The target is a nuclear transport factor 2 family protein from a Dehalococcoidia bacterium.

Target sequence: MSQDEDRIAMLRRLYEAFNRRDIDAVLPMLTEDIDWPNMMERTRAVGHDEVRAYWEYQFTQVSPNVEPVAFEIDEDRVLVAVHQVIRALDGSIRSNTHIAHAYAFDGPLIASMHVYANMDDAWAGED

Starting minibinder sequence: SFIEEIDKLLEEGDIEEAVEKMKKLPQEEQNDIVDILLKEYQKDGTKEAKKKERNLYKVIKIINKNPEIV

This is the structural model for those sequences.
């Protein structure tokens, strides 16, 4: 079983856990100094405590569901095409879109994540 | 079918026409079609499927200006 296959399998589990709001299942997949996007405030969350706080806050404001649809490998990065549906807490749809996530790995753990408008931008590293 | 029309346009690299046709649909239907096509192209994995996948990402970029993201 290759490192690439292990990383993709981990990311599938990450999205499943996130979609069920299981923050405790996700944090062990992240490095201690994880650099994660805070898209709601247009800043970065650094480290497990900040990522947890961001996700807890996010779930009080909206109900996201993020489904991975396609994966591409770029050395120690895994690029993911995702279908993101954001619902308001009353269930109405606020956003239904396809975007890309870029995960940089440090060995078996995720060291950073960045969001791009699409897979081509993720490859290029453009925002 | 409509999906077959989009698939053909992606094969031909006709991004602008694909965008025009996709935009006539409700956004939910647009995203369902994208899901179907991306999954099919990823599963196929051929050189032709990868080309269509790249073209689909170009369509998505044009359609999805300024989406709400979390």
């Amino acid at each position: 079983m290759s490192q690439d296959e292990d990383r993709i399998a981990m990311l599938r589990r990450l999205y499943e856990a996130f979609n069920r709001r299981d923050i405790d299942a996700v944090l062990p997949m992240l490095t201690e100094d994880i650099d994660w996007p805070n898209m709601m405030e247009r800043t970065r969350a650094v480290g497990h405590d900040e990522v947890r706080a961001y996700w807890e806050y996010q779930f009080t404001q909206v109900s996201p569901n993020v489904e991975p649809v396609a994966f591409e490998i770029d050395e120690d990065r895994v690029l993911v095409a995702v279908h993101q549906v954001i619902r308001a807490l009353d269930g109405s749809i606020r956003s239904n879109t396809h975007i890309a996530h870029a995960y940089a790995f440090d060995g078996p753990l995720i060291a950073s994540m960045h969001v791009y408008a699409n897979m081509d931008d993720a490859w290029a590293g453009e925002d | 079918s409509f999906i077959e029309e989009i698939d053909k346009l992606l094969e031909e690299g006709d991004i602008e026409e694909a965008v025009e046709k996709m935009k006539k649909l409700p956004q939910e239907e647009q995203n369902d079609i994208v899901d179907i096509l991306l999954k099919e192209y990823q599963k196929d994995g051929t050189k032709e499927a990868k080309k269509k996948e790249r073209n689909l990402y170009k369509v998505i970029k044009i359609i999805n200006k300024n989406p709400e993201i979390v």

All structures and outcomes here are computed, not measured, so real binding may differ.

Problem: What does Lys61Arg, in the binder's fourth helix, do?

Solution: It is predicted to be highly damaging. Lys61 rests against target Asn118 and forms a salt bridge with target Asp121. Arginine keeps the charge, yet the variant cannot be placed reliably on the target, suggesting that charge alone is not enough.

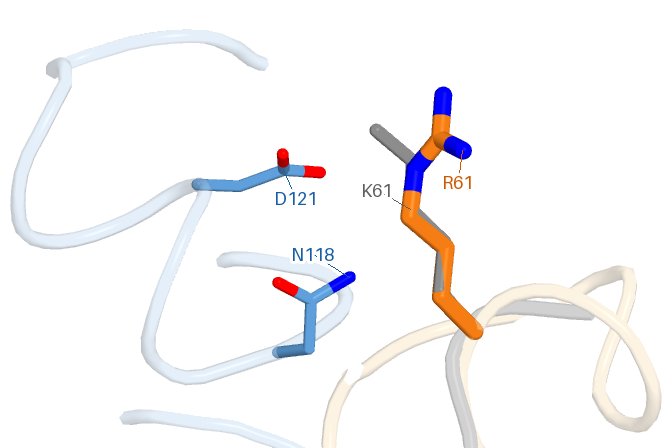
Lys61Arg is overlaid on the earlier pose, with the old side chain gray, the new one orange, and target Asn118 and Asp121 blue. Here and below, any dashes link polar atoms that lie close in one sampled model; only those that persist from model to model count as bonds in the text.

Problem: How do Glu53Ile and Arg54Leu fare together in the same helix?

Solution: The pair is expected to reduce affinity sharply. Glu53 lies near the like-charged target Glu72, while Arg54 forms salt bridges with target Glu72 and Asp120. Hydrophobic replacements remove both repulsion and attraction. No dependable complex emerges, and neither substitution can be blamed alone.

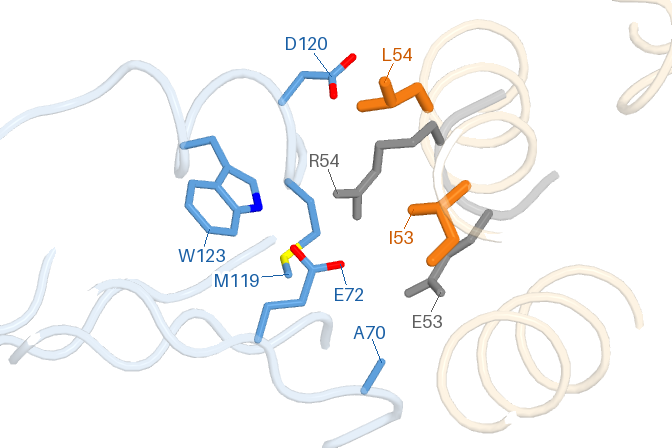
Glu53Ile and Arg54Leu appear with target Glu72, Asp120 and Trp123.

Problem: What follows from Ile60Val, also in the fourth helix?

Solution: A large reduction in affinity is expected. Ile60 leans on target His98, and with valine the binding mode is uncertain. The shorter side chain may weaken that packing.

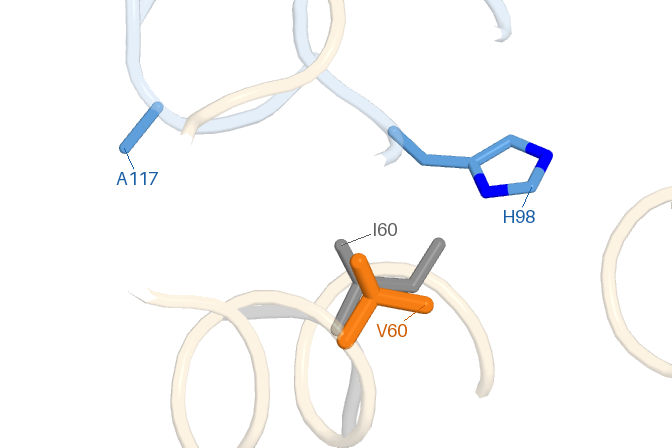
Ile60Val is overlaid on the earlier pose beside target His98 and Ala117.

Problem: How does the binder's third helix take Lys39Tyr?

Solution: The substitution is predicted to be very damaging. Lys39 lies against target Val69, whereas the variant has no clear placement. A rigid ring may fit less easily than lysine's flexible chain.

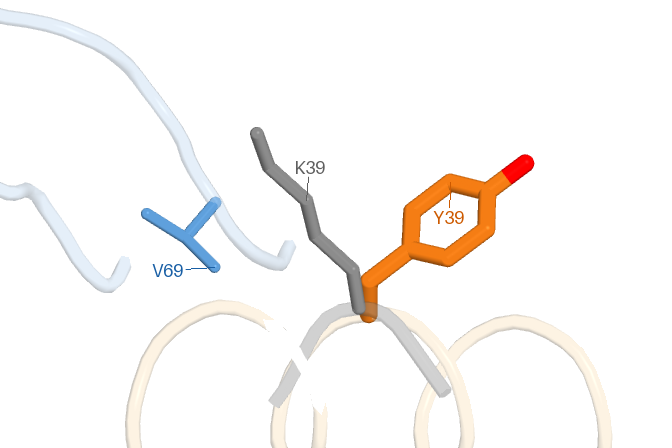
Lys39Tyr is shown with target Val69.

Problem: What is the effect of Glu68Asp in the binder's tail?

Solution: It is expected to reduce affinity. Glu68 forms a salt bridge with target Arg94, touches target Ile86 and makes backbone hydrogen bonds to target Gln84 and Ser95. Aspartate's shorter reach may strain this arrangement, though its contacts cannot be assigned reliably.

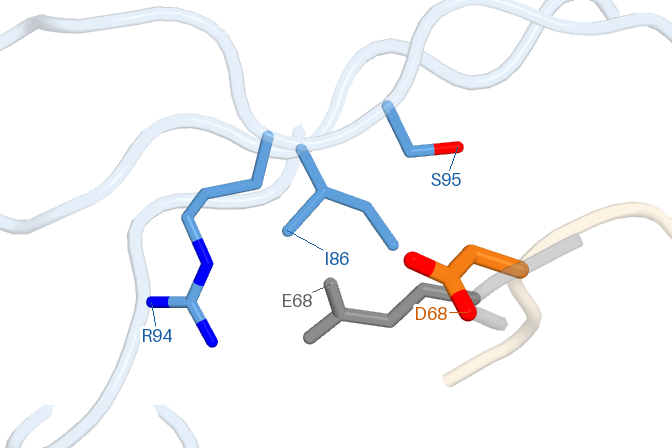
Glu68Asp appears with target Ile86, Arg94 and Ser95.

Problem: Back in the fourth helix, what does Lys61Thr do?

Solution: It is predicted to be severely damaging, leaving the complex ill defined. Short, neutral threonine cannot reproduce lysine's salt bridge to target Asp121. Taken with the arginine result, this suggests that both shape and charge matter.

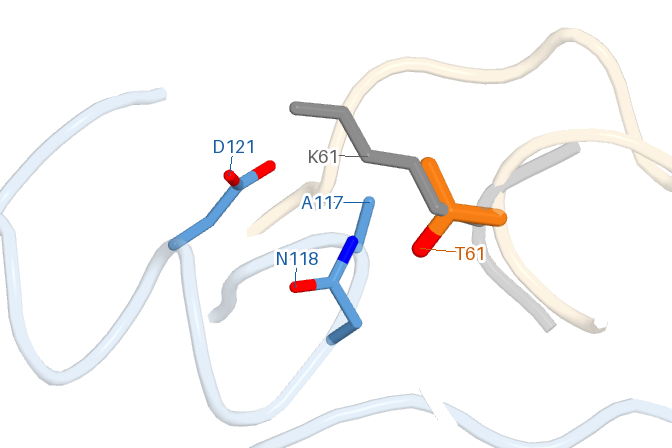
Lys61Thr is overlaid on the earlier pose near target Asn118 and Asp121.

Problem: How does Asp35Tyr fare in the third helix?

Solution: Affinity is expected to fall steeply. Asp35 hydrogen-bonds to target His83 and His98. The variant finds no convincing position, perhaps because bulky tyrosine cannot engage both histidines as a compact carboxylate does.

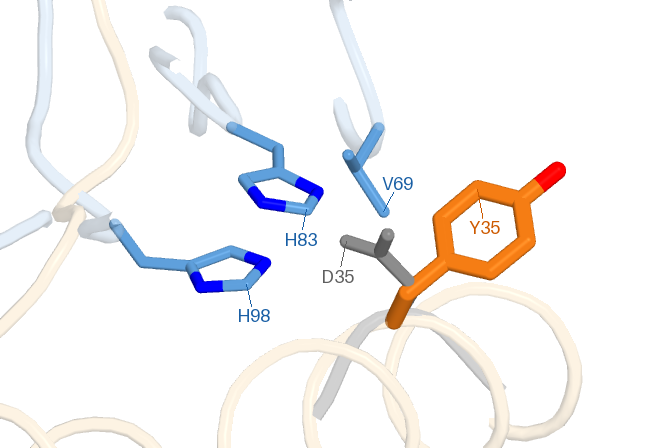
Asp35Tyr is overlaid on the earlier pose with target Val69, His83 and His98.

Problem: What about Asn64Phe, just past the fourth helix?

Solution: It is predicted to be strongly damaging. Asn64 hydrogen-bonds to target Thr97 and the backbone of target His98. A phenyl ring can make neither bond, which may be why no trustworthy complex is obtained.

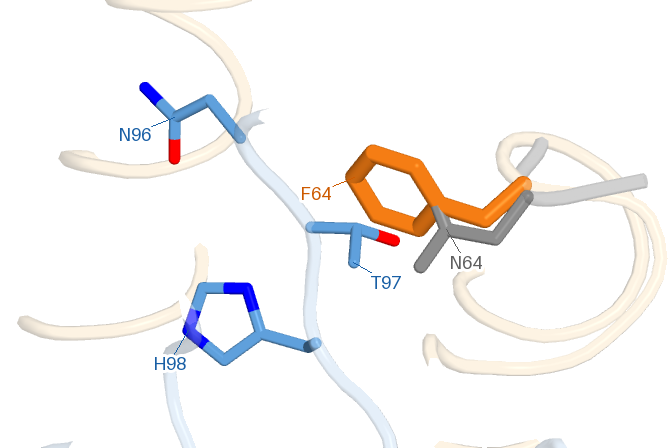
Asn64Phe is overlaid on the earlier pose with target Asn96, Thr97 and His98.

Problem: What does Val70Ile do at the binder's C terminus?

Solution: It is predicted to be advantageous, and this variant replaces the starting sequence as the working design. Val70 touches target Met40, Gln58, Pro64 and Ile86, of which isoleucine keeps Met40 and Ile86. Elsewhere, binder Pro67 gains packing with target Ile99 and Ala117, while binder Arg54 loses its salt bridges and binder Ile60 leaves target His98. The benefit may come from a wider resettling of the interface.

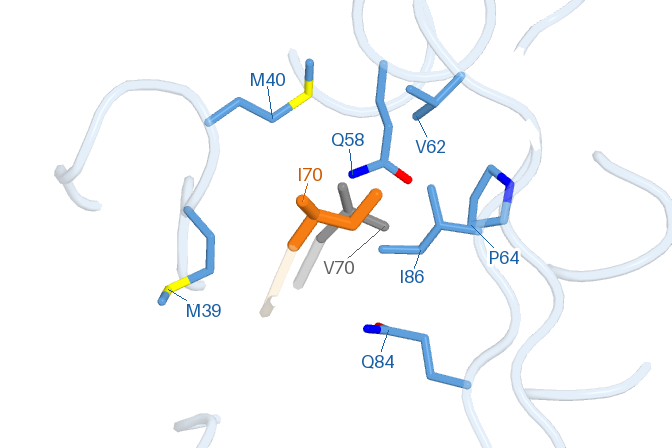
Val70Ile is shown among target Met40, Gln58, Pro64 and Ile86.

Problem: What happens when Val34Ile, in the third helix, accompanies Ile69Leu, in the tail?

Solution: Together they are expected to enhance affinity greatly, and both join the working design. Ile34 meets target His98, as valine does. Leu69 retains target Met39, Ile99 and Val115 and trades target Ala117 for Tyr116. A better hydrophobic fit is plausible, but the two contributions cannot be separated.

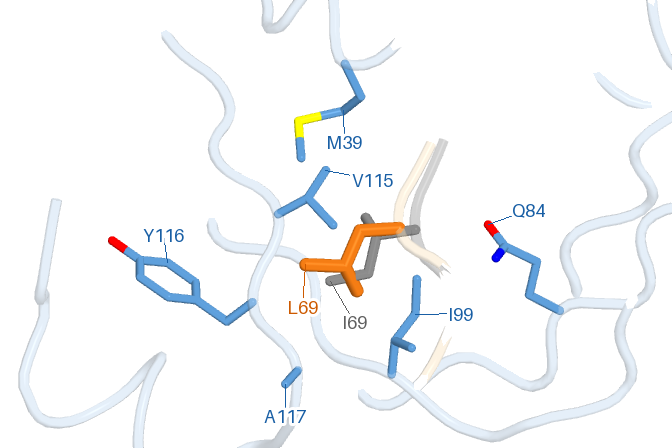
Ile69Leu appears with target Met39, Ile99, Val115 and Tyr116.

Problem: How does Gln42Arg fare in the third helix?

Solution: It is predicted to be highly damaging. Arginine keeps glutamine's packing against target Ala70 and its hydrogen bond to the target Phe71 backbone, and adds a salt bridge with target Glu72. Binder Lys39 loses touch with target Val69, but the contacts do not explain so large a setback.

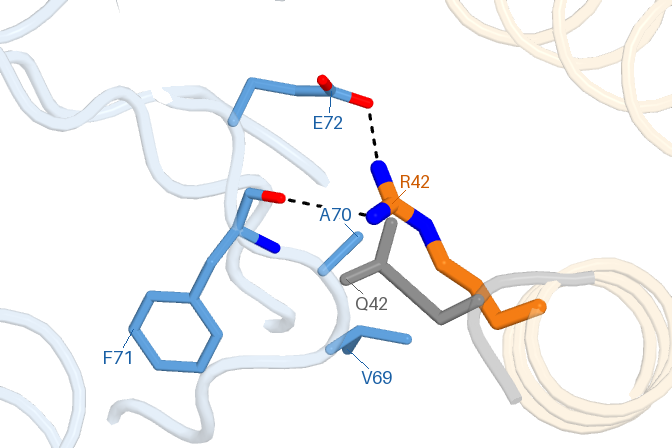
Gln42Arg is shown with target Val69, Ala70, Phe71 and Glu72.

Problem: What comes of Leu38Val, one turn earlier?

Solution: Affinity is expected to be much reduced. Leu38 contacts target Val69, and valine contacts both that residue and target Ala70, so the contacts offer no explanation. Valine's lower preference for helices may contribute.

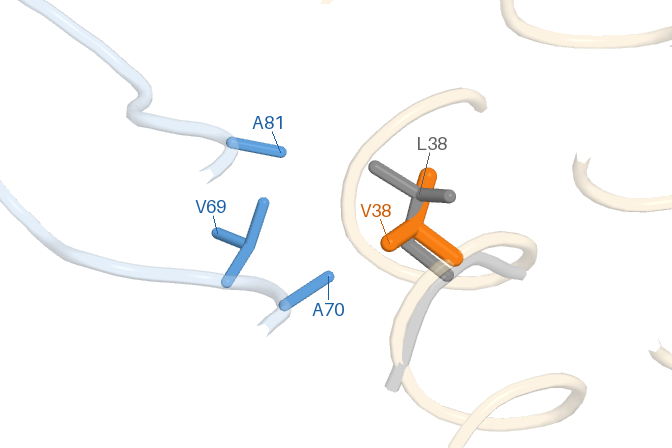
Leu38Val appears with target Val69, Ala70 and Ala81.

Problem: What does Glu53Gln do in the fourth helix?

Solution: It is expected to enhance affinity and is carried into the working design. Where glutamate puts a negative charge near target Glu72, glutamine forms a hydrogen bond, probably turning repulsion into attraction. Binder Tyr57 also gains a hydrogen bond to target Glu72, and binder Arg54 settles against target Trp123.

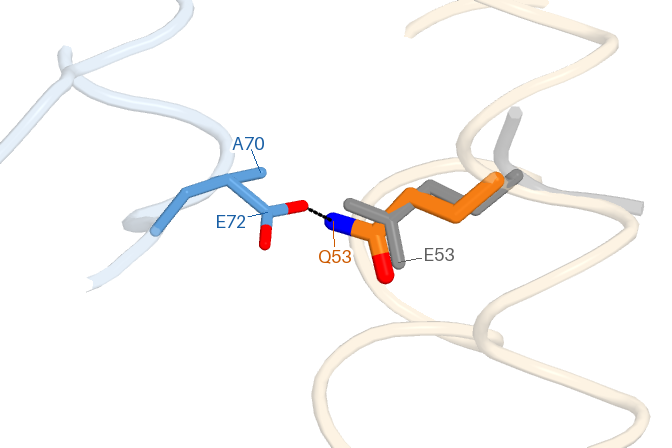
Glu53Gln is shown with target Ala70 and Glu72.

Problem: How does the tail respond to Glu68Gln?

Solution: The substitution is predicted to be tolerated, with no clear gain, so the working design keeps Glu68. Glutamine gives up the salt bridge to target Arg94, retains the contacts with target Gln84 and Ile86, and touches target Ser95. Given the aspartate result, length seems more important here than charge.

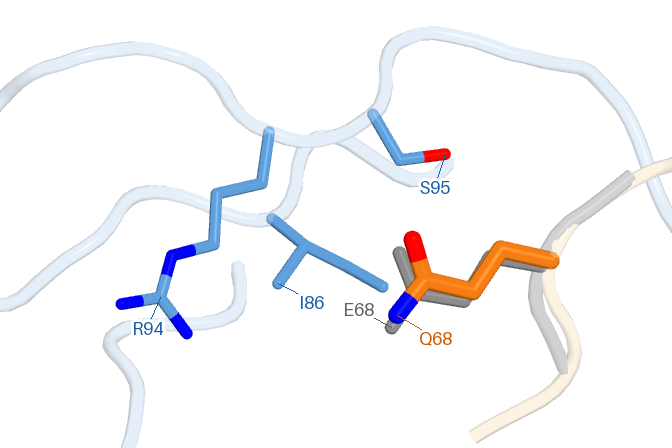
Glu68Gln appears with target Ile86, Arg94 and Ser95.

Problem: What is the effect of Ile70Trp at the tip of the tail?

Solution: Predicted affinity is about the same, and Ile70 stays. Isoleucine now touches only target Ile86, while tryptophan also reaches target Met40, Val62 and Arg94. Binder Glu68, however, loses its hold on target Gln84 and Ile86, which may cancel the gain.

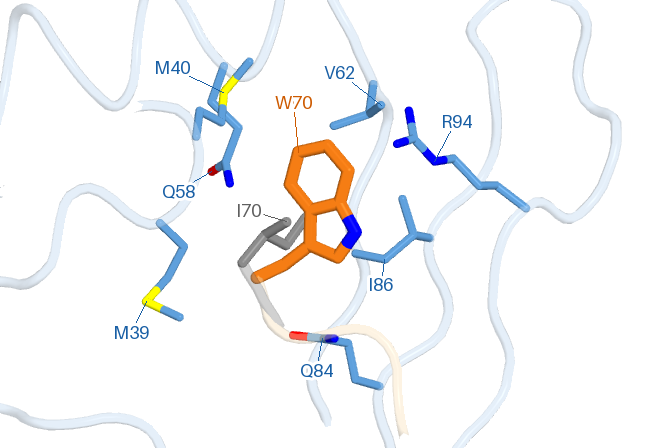
Ile70Trp is shown among target Met40, Val62, Ile86 and Arg94.

Problem: What does Gln53Trp do in the fourth helix?

Solution: It is predicted to be very damaging. Tryptophan lies against target Ala70 and Glu72 but lacks glutamine's hydrogen bond to the latter, and binder Lys61 loses its salt bridge with target Asp121. A large ring seems a poor partner for the carboxylate.

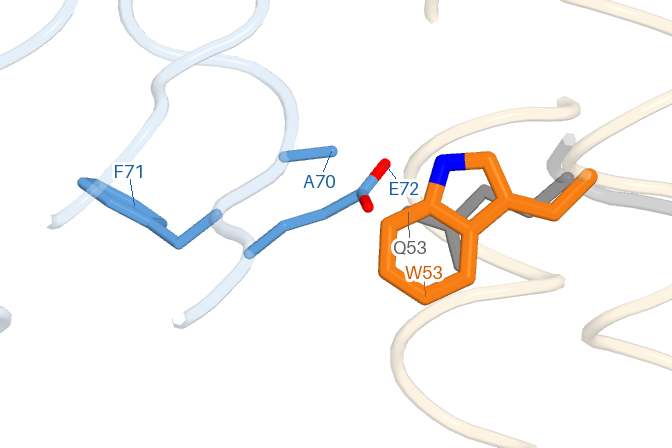
Gln53Trp appears with target Ala70, Phe71 and Glu72.

Problem: How does Gln42Asp fare in the third helix?

Solution: It is predicted to be tolerated, with little change, and is not adopted. Aspartate loses glutamine's packing against target Phe71 but still hydrogen-bonds to that residue's backbone and touches target Ala70, which appears to suffice.

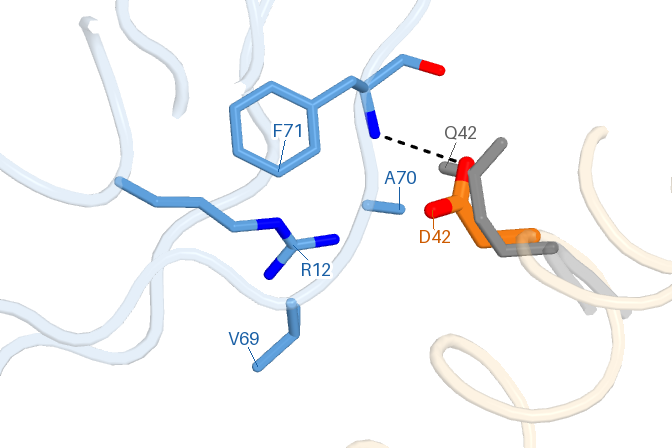
Gln42Asp is shown with target Arg12, Ala70 and Phe71.

The best design carries Val34Ile, Glu53Gln, Ile69Leu and Val70Ile. Its interface is modelled with confidence, and it is expected to bind far better than the starting design.

Final sequence: SFIEEIDKLLEEGDIEEAVEKMKKLPQEEQNDIIDILLKEYQKDGTKEAKKKQRNLYKVIKIINKNPELI

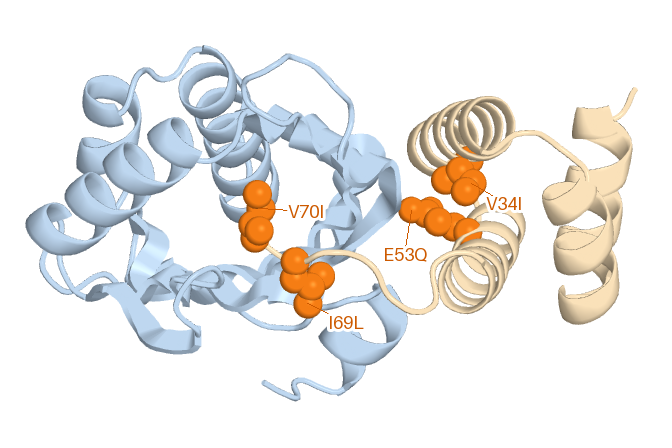
The final complex shows the target in pale blue and the binder in pale orange, with substituted side chains as orange spheres.

The predictions favor a binder that holds the target's strands with two helices and a tail. In the third helix, they favor compact, polar Asp35 against target His83 and His98, Leu38 and Lys39 over target Val69, and glutamine or aspartate at position 42 to bond with the target Phe71 backbone. In and just beyond the fourth helix, they favor a neutral amide at position 53 facing target Glu72, isoleucine at 60, Lys61 beside target Asp121, and Asn64 bonded to target Thr97.

The binder's tail does best in the predictions with glutamate or glutamine at position 68, isoleucine or tryptophan at 70 against target Ile86, and Leu69 on the hydrophobic patch of target Met39, Ile99 and Val115, a choice tested only together with binder Ile34. The predictions disfavor the aromatic replacements tried at binder positions 35, 39, 53 and 64, shorter side chains at 38, 60, 61 and 68, and arginine at 42 or 61, even where it adds a salt bridge.